Scientist: What surface does this 81-residue minibinder cover on its target, an ABM domain-containing protein from Caulobacterales?

The target sequence is: MTLILAGSIRIAPERLAELRPHLAAQVEGSRGEPGCLAYALSEDPLDLGLIRVFEHFTDAAALEFHRASPHMAAWRAACAALGVHERRMSSFDVSDYREI

The starting binder is: GLTKAERAELYAKLSAEELDRLGEEWLQRAYEKALRNQKRFGMDSPAEVRALREDTEAKRETRIRVFRELYSSPEFRRALQ

Predicted structure:
């Protein structure tokens, strides 16, 4: 089974411009991971400051790798410094998927 | 360059010692990239640079183990196919 984690985080709209380079760095680092199948941090087009999170990993070992990565530590520090809050995440076990 | 699937197949043939060495190299590159990003973002006070170094060292053994376990996982290889 693969793993999907999906949800959202929030930042004050006036801090969003400061966050954008950190969004890019976290996405780049995460997509470079061996077991990352997909990774996105996307600004909601209507709710300024809401960031949609989508993560897809090959297995539990890949998720542990992601959580342990140095770019993850850097991302957490940036989030704390910029006041990212209201993290809401769900985890989904995926037994079968394909492109349509 | 190798795709993720090609690398996973290649690394599946390696010993634990070889994987640990590759994990060390990966960790060093990941640390250097994180440090460059700190400087790029202006979040590179002496305290911030020290905190990144200390985090990297404190988690070194865990990160090497996790690297080896990932590349030893049949589930990981299967999902990349």
């Amino acid at each position: 089974m693969t793993l999907i984690l999906a949800g959202s985080i929030r930042i004050a709209p006036e801090r969003l411009a400061e966050l954008r380079p950190h969004l890019a760095a976290q996405v780049e680092g995460s997509r470079g991971e061996p077991g990352c199948l997909a990774y996105a941090l996307s600004e909601d087009p209507l709710d300024l400051g809401l960031i949609r999170v989508f993560e897809h990993f090959t297995d539990a070992a890949a998720l542990e790798f992601h959580r342990a990565s140095p770019h993850m530590a850097a991302w957490r520090a940036a989030c704390a410094a910029l006041g990212v809050h209201e993290r809401r995440m769900s985890s989904f076990d995926v037994s079968d998927y394909r492109e349509i | 360059g190798l795709t993720k699937a090609e690398r996973a197949e290649l690394y599946a043939k390696l010993s634990a010692e070889e994987l640990d060495r590759l994990g060390e190299e990966w960790l060093q590159r990941a640390y250097e990239k994180a440090l460059r990003n700190q400087k790029r973002f202006g979040m590179d006070s002496p305290a911030e640079v020290r905190a990144l170094r200390e985090d990297t060292e404190a988690k070194r053994e865990t990160r090497i183990r996790v690297f080896r376990e990932l590349y030893s996982s049949p589930e990981f290889r299967r999902a990349l196919q």

Colleague: It covers a face of helices and loops. The binder's second and third helices lie against target F65 and P70, its fourth reaches target T58, and several of its side chains gather around target P34. All the complexes here are computed models, and the binding outcomes are predicted from them, not measured.

Scientist: Call the best design so far the template. Binder R63, in the third helix, touches target A68 and P70 and hydrogen-bonds to the A68 backbone. Imagine a variant differing only by R63F. How would its affinity compare?

Colleague: Its predicted affinity is lower. The binder adopts a different pose, with F63 against target G32 and F65. Perhaps the rigid ring cannot fit where the flexible arginine lies. The template keeps R63.

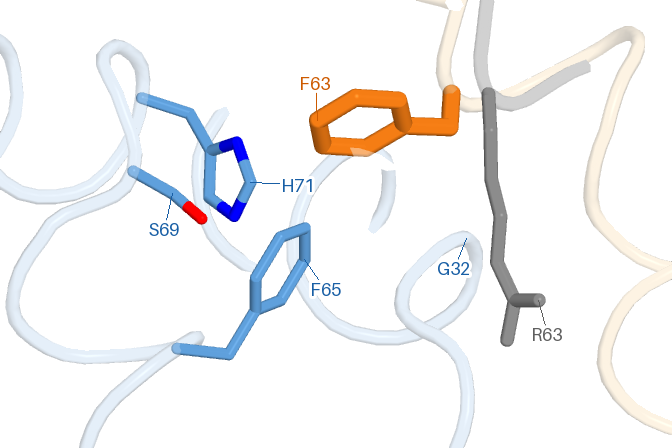
R63F near target G32 and F65, with the old binder laid onto the new pose, the old side chain gray, the new one orange and target residues blue. Only one of the repeated predictions is pictured each time, with dashes for its possible hydrogen bonds; the discussion ignores those that don't recur across predictions.

Scientist: Binder M43, in a loop, rests against target H22 and A78. Following M43Q, how does binding compare?

Colleague: The variant is predicted to bind better and becomes the template. Q43 trades those packing contacts for a hydrogen bond to target H22. An amide probably suits that polar histidine better than methionine does.

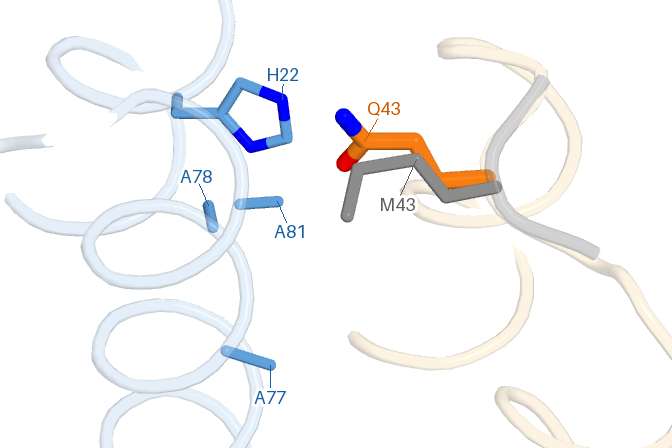
M43Q beside target H22, A77, A78 and A81.

Scientist: Binder Y71, in the third helix, leans on target P34. Would you expect Y71M to loosen the hold?

Colleague: Yes, the modelled hold loosens, so Y71 stays. Methionine still touches target P34, so the contacts alone don't explain the loss. A flat aromatic ring may cover proline better than a flexible chain can.

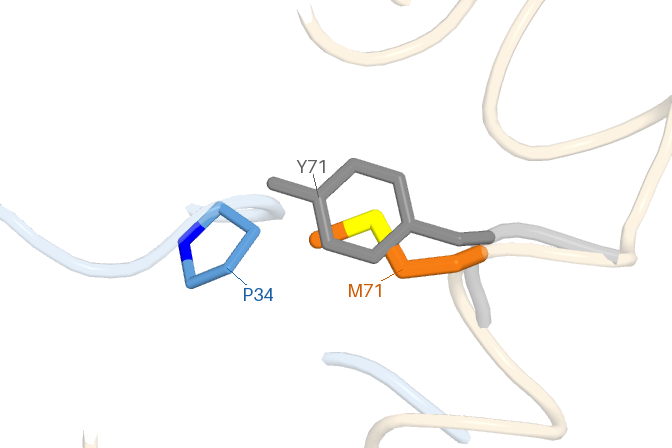
Y71M next to target P34.

Scientist: In the same helix, binder F67 sits against target P34 and F65. How does F67D alter the interaction?

Colleague: The predicted interaction is greatly diminished, and the template keeps F67. The variant cannot be placed reliably on the target, so its contacts are unknown. Aspartate likely removes nonpolar packing while bringing a charge that is costly to bury.

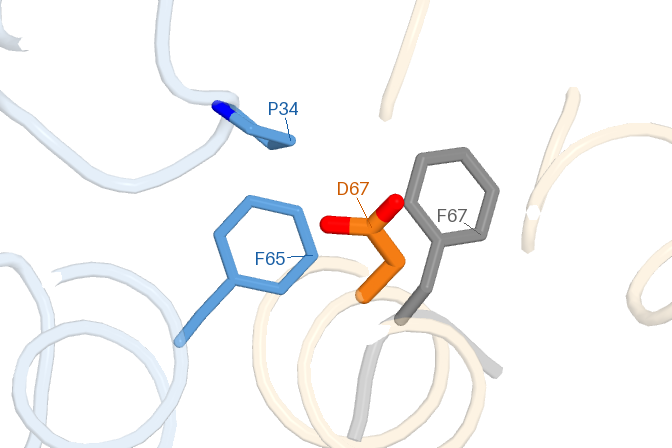
F67D near target P34 and F65, with the variant laid onto the earlier design's pose.

Scientist: Binder R63 still touches target A68 and P70, with its hydrogen bond to the A68 backbone. What does R63V do to the strength of the complex?

Colleague: It is predicted to strengthen it, and the template now carries M43Q+R63V. V63 gives up the hydrogen bond and nestles against target F65 and A68. Binder W26 gains a hydrogen bond to the backbone of target G32 and contact with target S69, while binder N37 meets target A25. A compact nonpolar side chain may let the helices settle in a way that neither arginine nor phenylalanine allows.

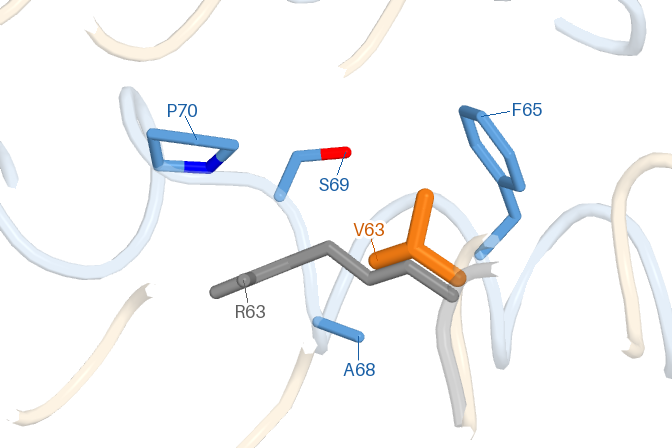
R63V among target F65, A68, S69 and P70.

Scientist: Binder K33, in the second helix, forms a salt bridge with target E28. Predict the consequence of K33N for target engagement.

Colleague: Probably no change in modelled engagement, so K33 stays. N33 finds no lasting partner, while binder L52 picks up target P70. The bridge may be worth little, as often happens when water competes for the charges.

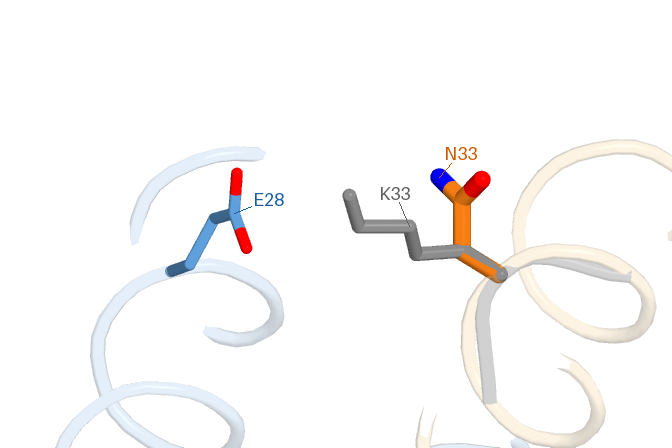
K33N with target E28.

Scientist: Further along that helix, binder N37 touches target A25. If a variant differs only by N37D, how would its affinity compare?

Colleague: Predicted affinity is roughly unchanged, and the template stands. D37 also touches target A25. The two side chains are similar in size, which may matter more here than charge.

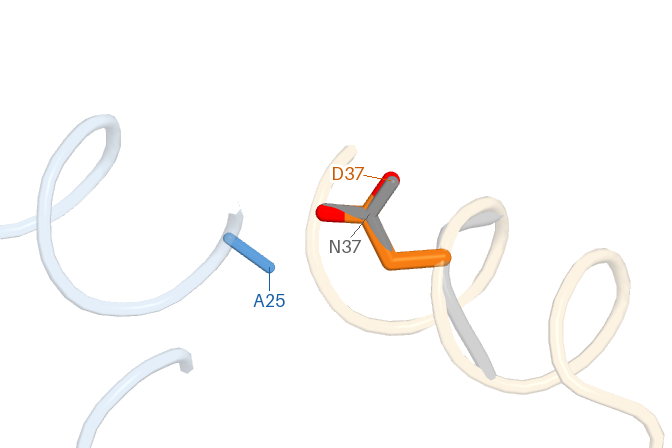
N37D beside target A25.

Scientist: Binder L70, in the third helix, lies against target A61, A62 and F65. How does binding compare following L70M?

Colleague: The variant is expected to bind comparably, so L70 remains. M70 keeps those partners and adds target P34, and binder L52 meets target P70. Either nonpolar chain seems to fill the space adequately.

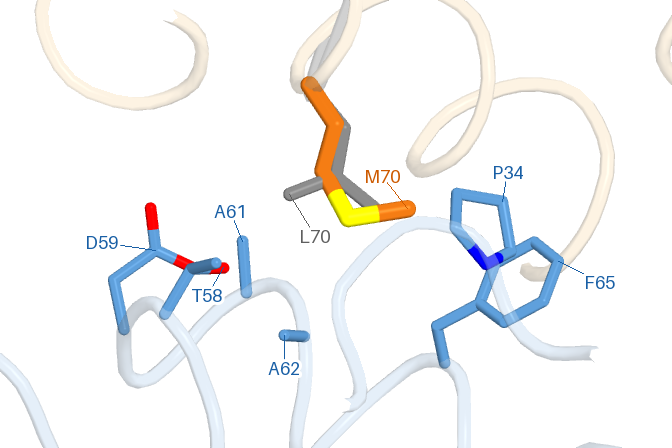
L70M among target P34, A61, A62 and F65.

Scientist: One turn earlier, binder V66 contacts target A61, E64 and F65. Would V66A loosen the hold?

Colleague: No, the predicted hold is unchanged, as is the template. A66 reaches only target F65. Binder T62 gains target A68, while binder W26 and N37 lose target P34 and A25, respectively. Valine's extra reach apparently contributes little.

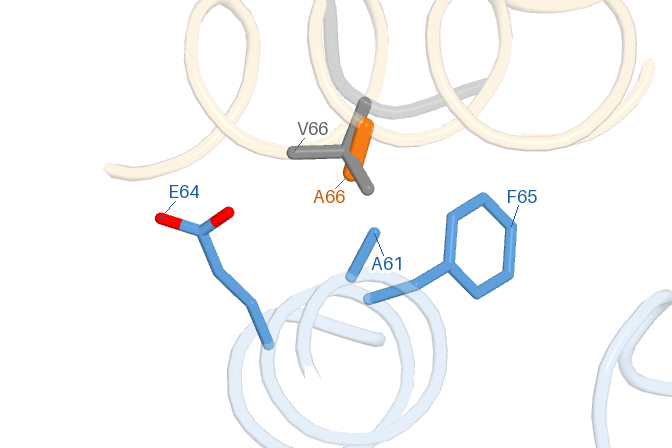
V66A with target A61, E64 and F65.

Scientist: Binder F41, in the second helix, covers target P21, H22 and A25. State how F41H alters the interaction.

Colleague: It leaves the computed interaction about the same, so F41 stays. H41 touches only target P21. Binder Q43 goes from hydrogen bonding with target H22 to simply touching it, and binder Q38 and L52 gain target A74 and P70, respectively. These shifts may offset one another.

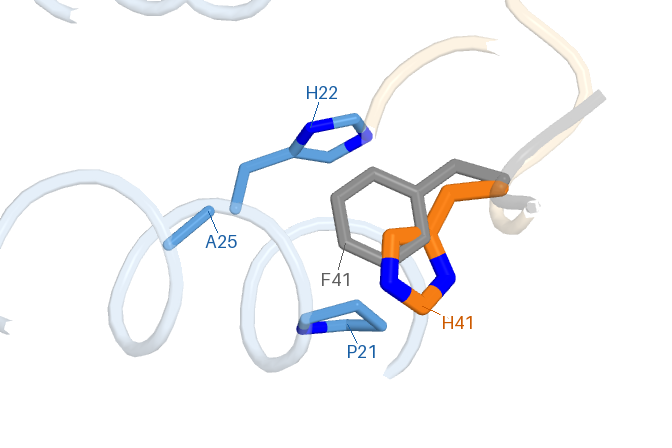
F41H near target P21, H22 and A25.

Scientist: Binder A79, in the fourth helix, touches target T58. What does A79R do to the strength of the complex?

Colleague: Nothing notable in the predictions, and it isn't carried forward. R79 touches target T2 and T58, hydrogen-bonds to the backbone of target M1 and forms a salt bridge with target D59. However, binder N37 loses target A25, and binder L70 loses target F65. Those losses, or the cost of immobilizing arginine, may cancel the gains.

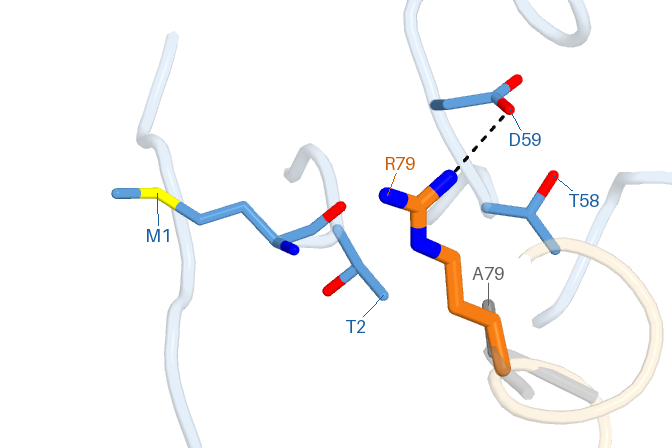
A79R among target M1, T2, T58 and D59.

Scientist: Binder K59, in the third helix, touches target A68 and sits near the like charge of target R76. What do you predict for engagement with K59G?

Colleague: Predicted engagement is much the same, so K59 remains. G59 only grazes target A68. Binder T56 and T62 gain contacts, while binder N37, V66 and L70 lose some. Any relief from repulsion may be balanced by lost packing and glycine's poor support for a helix.

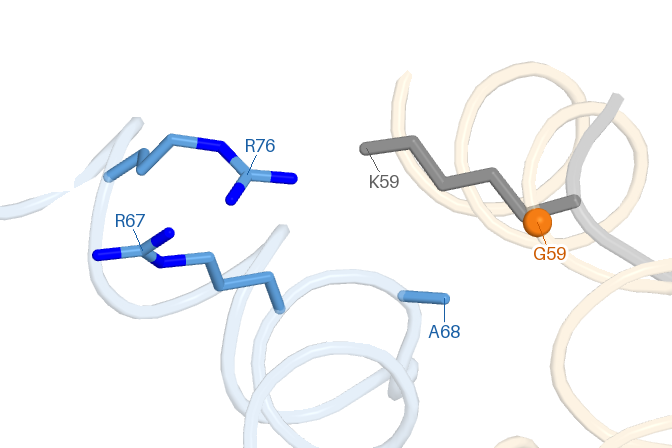
K59G near target R67, A68 and R76.

Scientist: Return to binder F41, against target P21, H22 and A25. Imagine F41M as the only difference. How would affinity compare?

Colleague: Computed affinity is comparable, and the template stands. M41 keeps target P21 and H22. Binder Q38 and Q43 add packing, while binder W26 loses target S69 and H71. An aromatic ring seems unnecessary here.

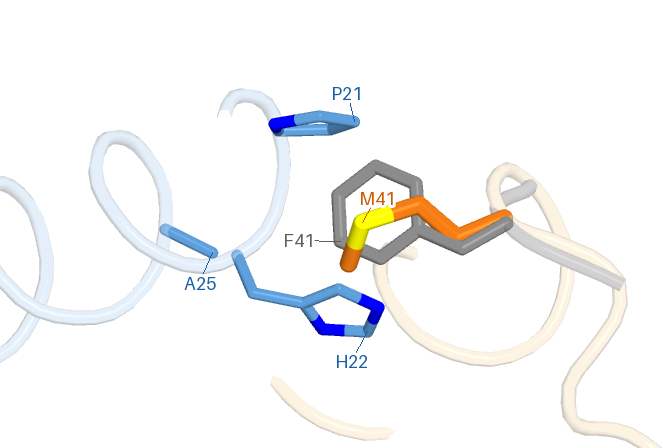
F41M beside target P21, H22 and A25.

Scientist: Binder L80, in the fourth helix, rests on target T58. Following L80F, how does the variant compare?

Colleague: It is predicted to bind comparably, so L80 stays. F80 keeps target T58 and extends to target L37. So near the binder's end, the added contact may be too loosely held to matter.

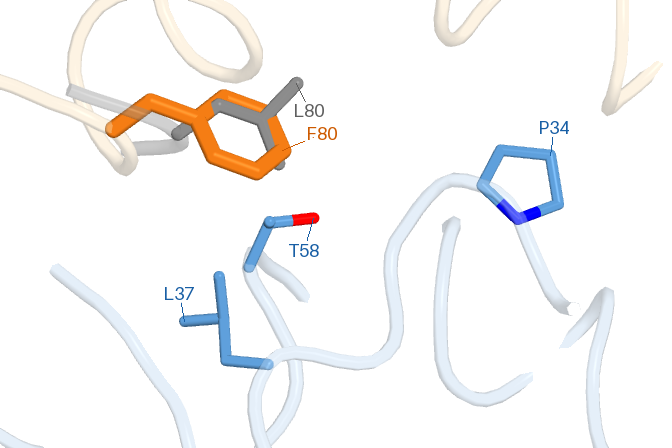
L80F with target P34, L37 and T58.

Scientist: Would you expect F41L, which replaces the binder's ring against target P21, H22 and A25, to loosen the hold?

Colleague: No, the modelled hold is unchanged, and the template keeps F41. L41 touches target P21 and H22. Binder Q43 and L52 add packing, while binder W26 loses target H71. Leucine appears to be an adequate substitute.

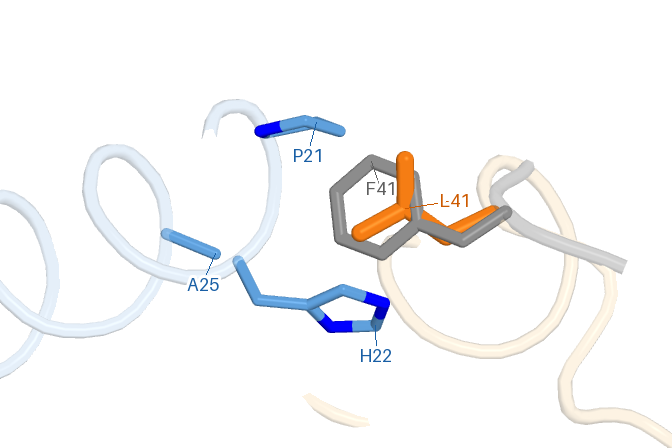
F41L next to target P21, H22 and A25.

Scientist: F41A leaves just a methyl group where binder F41 meets those same target residues. How does it alter the interaction?

Colleague: The predicted interaction is essentially unaltered, so the template stands. A41 touches only target H22. Binder K33 trades its salt bridge with target E28 for packing, binder N37 hydrogen-bonds to that glutamate, and binder A34 meets target H71. Binder Q43 loses its hydrogen bond, and binder W26 loses target S69. Bulk at position 41 seems dispensable, perhaps because other contacts adjust.

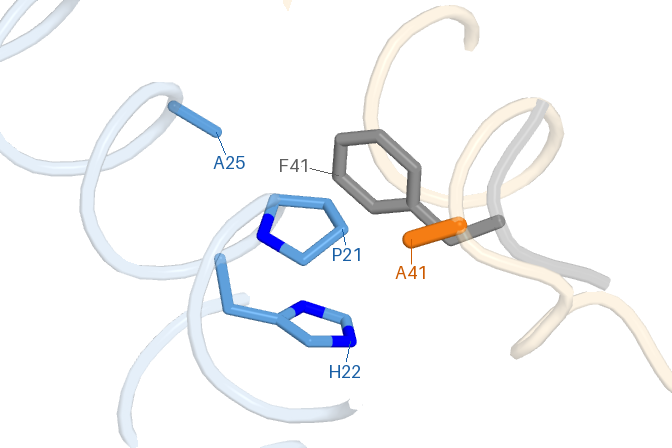
F41A with target P21, H22 and A25.

Scientist: Back in the third helix, binder F67 contacts target P34 and F65. What does F67M do to the complex?

Colleague: Nothing notable to its predicted strength, and F67 stays. M67 keeps both partners, though binder W26, N37 and L70 lose some packing. Set beside the aspartate variant, this suggests the position needs nonpolar bulk, with or without a ring.

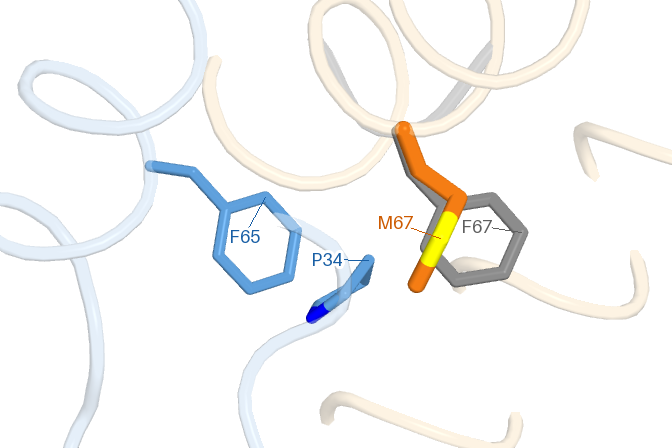
F67M beside target P34 and F65.

Scientist: Binder K33 pairs with the opposite charge of target E28. Predict the consequence of K33A for engagement.

Colleague: No change in engagement is expected, and K33 remains. A33 makes no consistent contact with the target. As with asparagine, the result suggests that this salt bridge adds little.

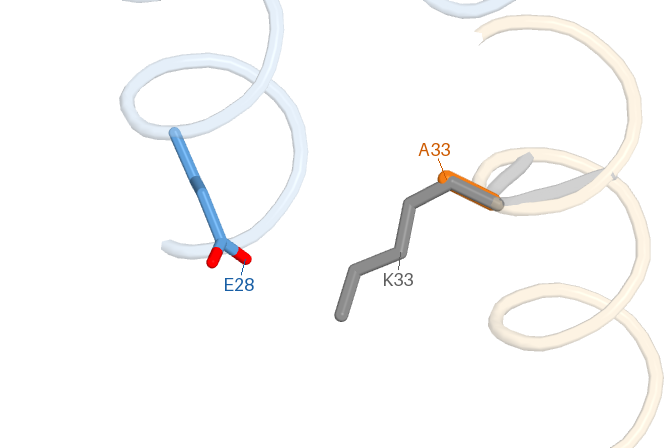
K33A near target E28.

Scientist: Imagine a variant differing only by F41I, where the binder's phenylalanine meets target P21, H22 and A25. How would its affinity compare?

Colleague: Predicted affinity is roughly unchanged, so the template stands. I41 keeps target P21 and H22. Binder Q38, Q43 and L52 add packing, while binder W26 loses target S69 and H71. The site seems to tolerate this branched shape too.

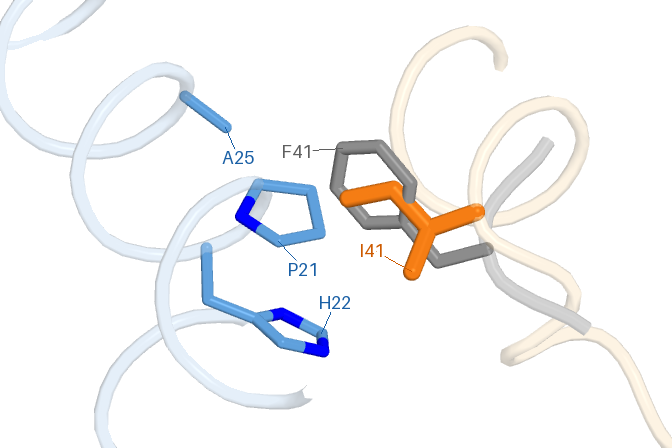
F41I among target P21, H22 and A25.

Scientist: Which design comes out best overall?

Colleague: The one carrying M43Q+R63V. It is predicted to bind far better than the starting binder, and its interface is modelled with confidence.

Its sequence is: GLTKAERAELYAKLSAEELDRLGEEWLQRAYEKALRNQKRFGQDSPAEVRALREDTEAKRETVIRVFRELYSSPEFRRALQ

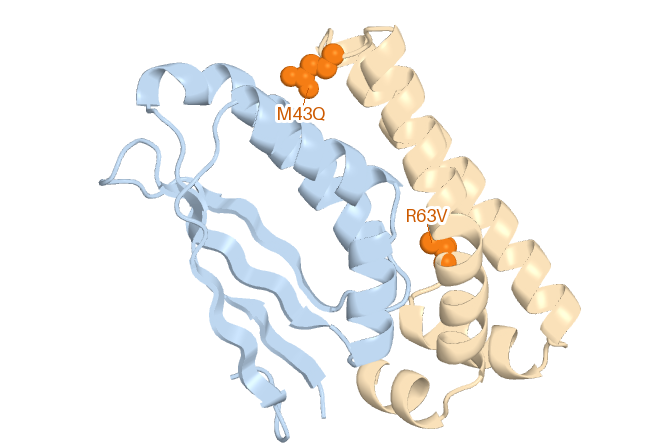
The whole final complex, with the target pale blue, the binder pale orange and the side chains changed by M43Q+R63V as orange spheres.

Scientist: So what does this target want from a binder?

Colleague: The predictions favor a well-fitted nonpolar face on the binder's third helix, laid over target P34, F65 and A68. On the binder, that means compact valine at 63, phenylalanine or methionine at 67, leucine or methionine at 70, and tyrosine at 71. They also favor glutamine at binder position 43, within hydrogen-bonding reach of target H22. Binder K4, W26 and F76 contact the target loop around P34 as well, but no variant tests their importance.

Binder position 41 accepts every replacement tried, and the edits at binder positions 33, 37, 59, 66, 79 and 80 make little predicted difference, even when a salt bridge is gained or lost. What the predictions favor avoiding lies in the central patch: a bulky ring at binder position 63, methionine in place of the ring at 71 and, above all, a short, charged aspartate at 67.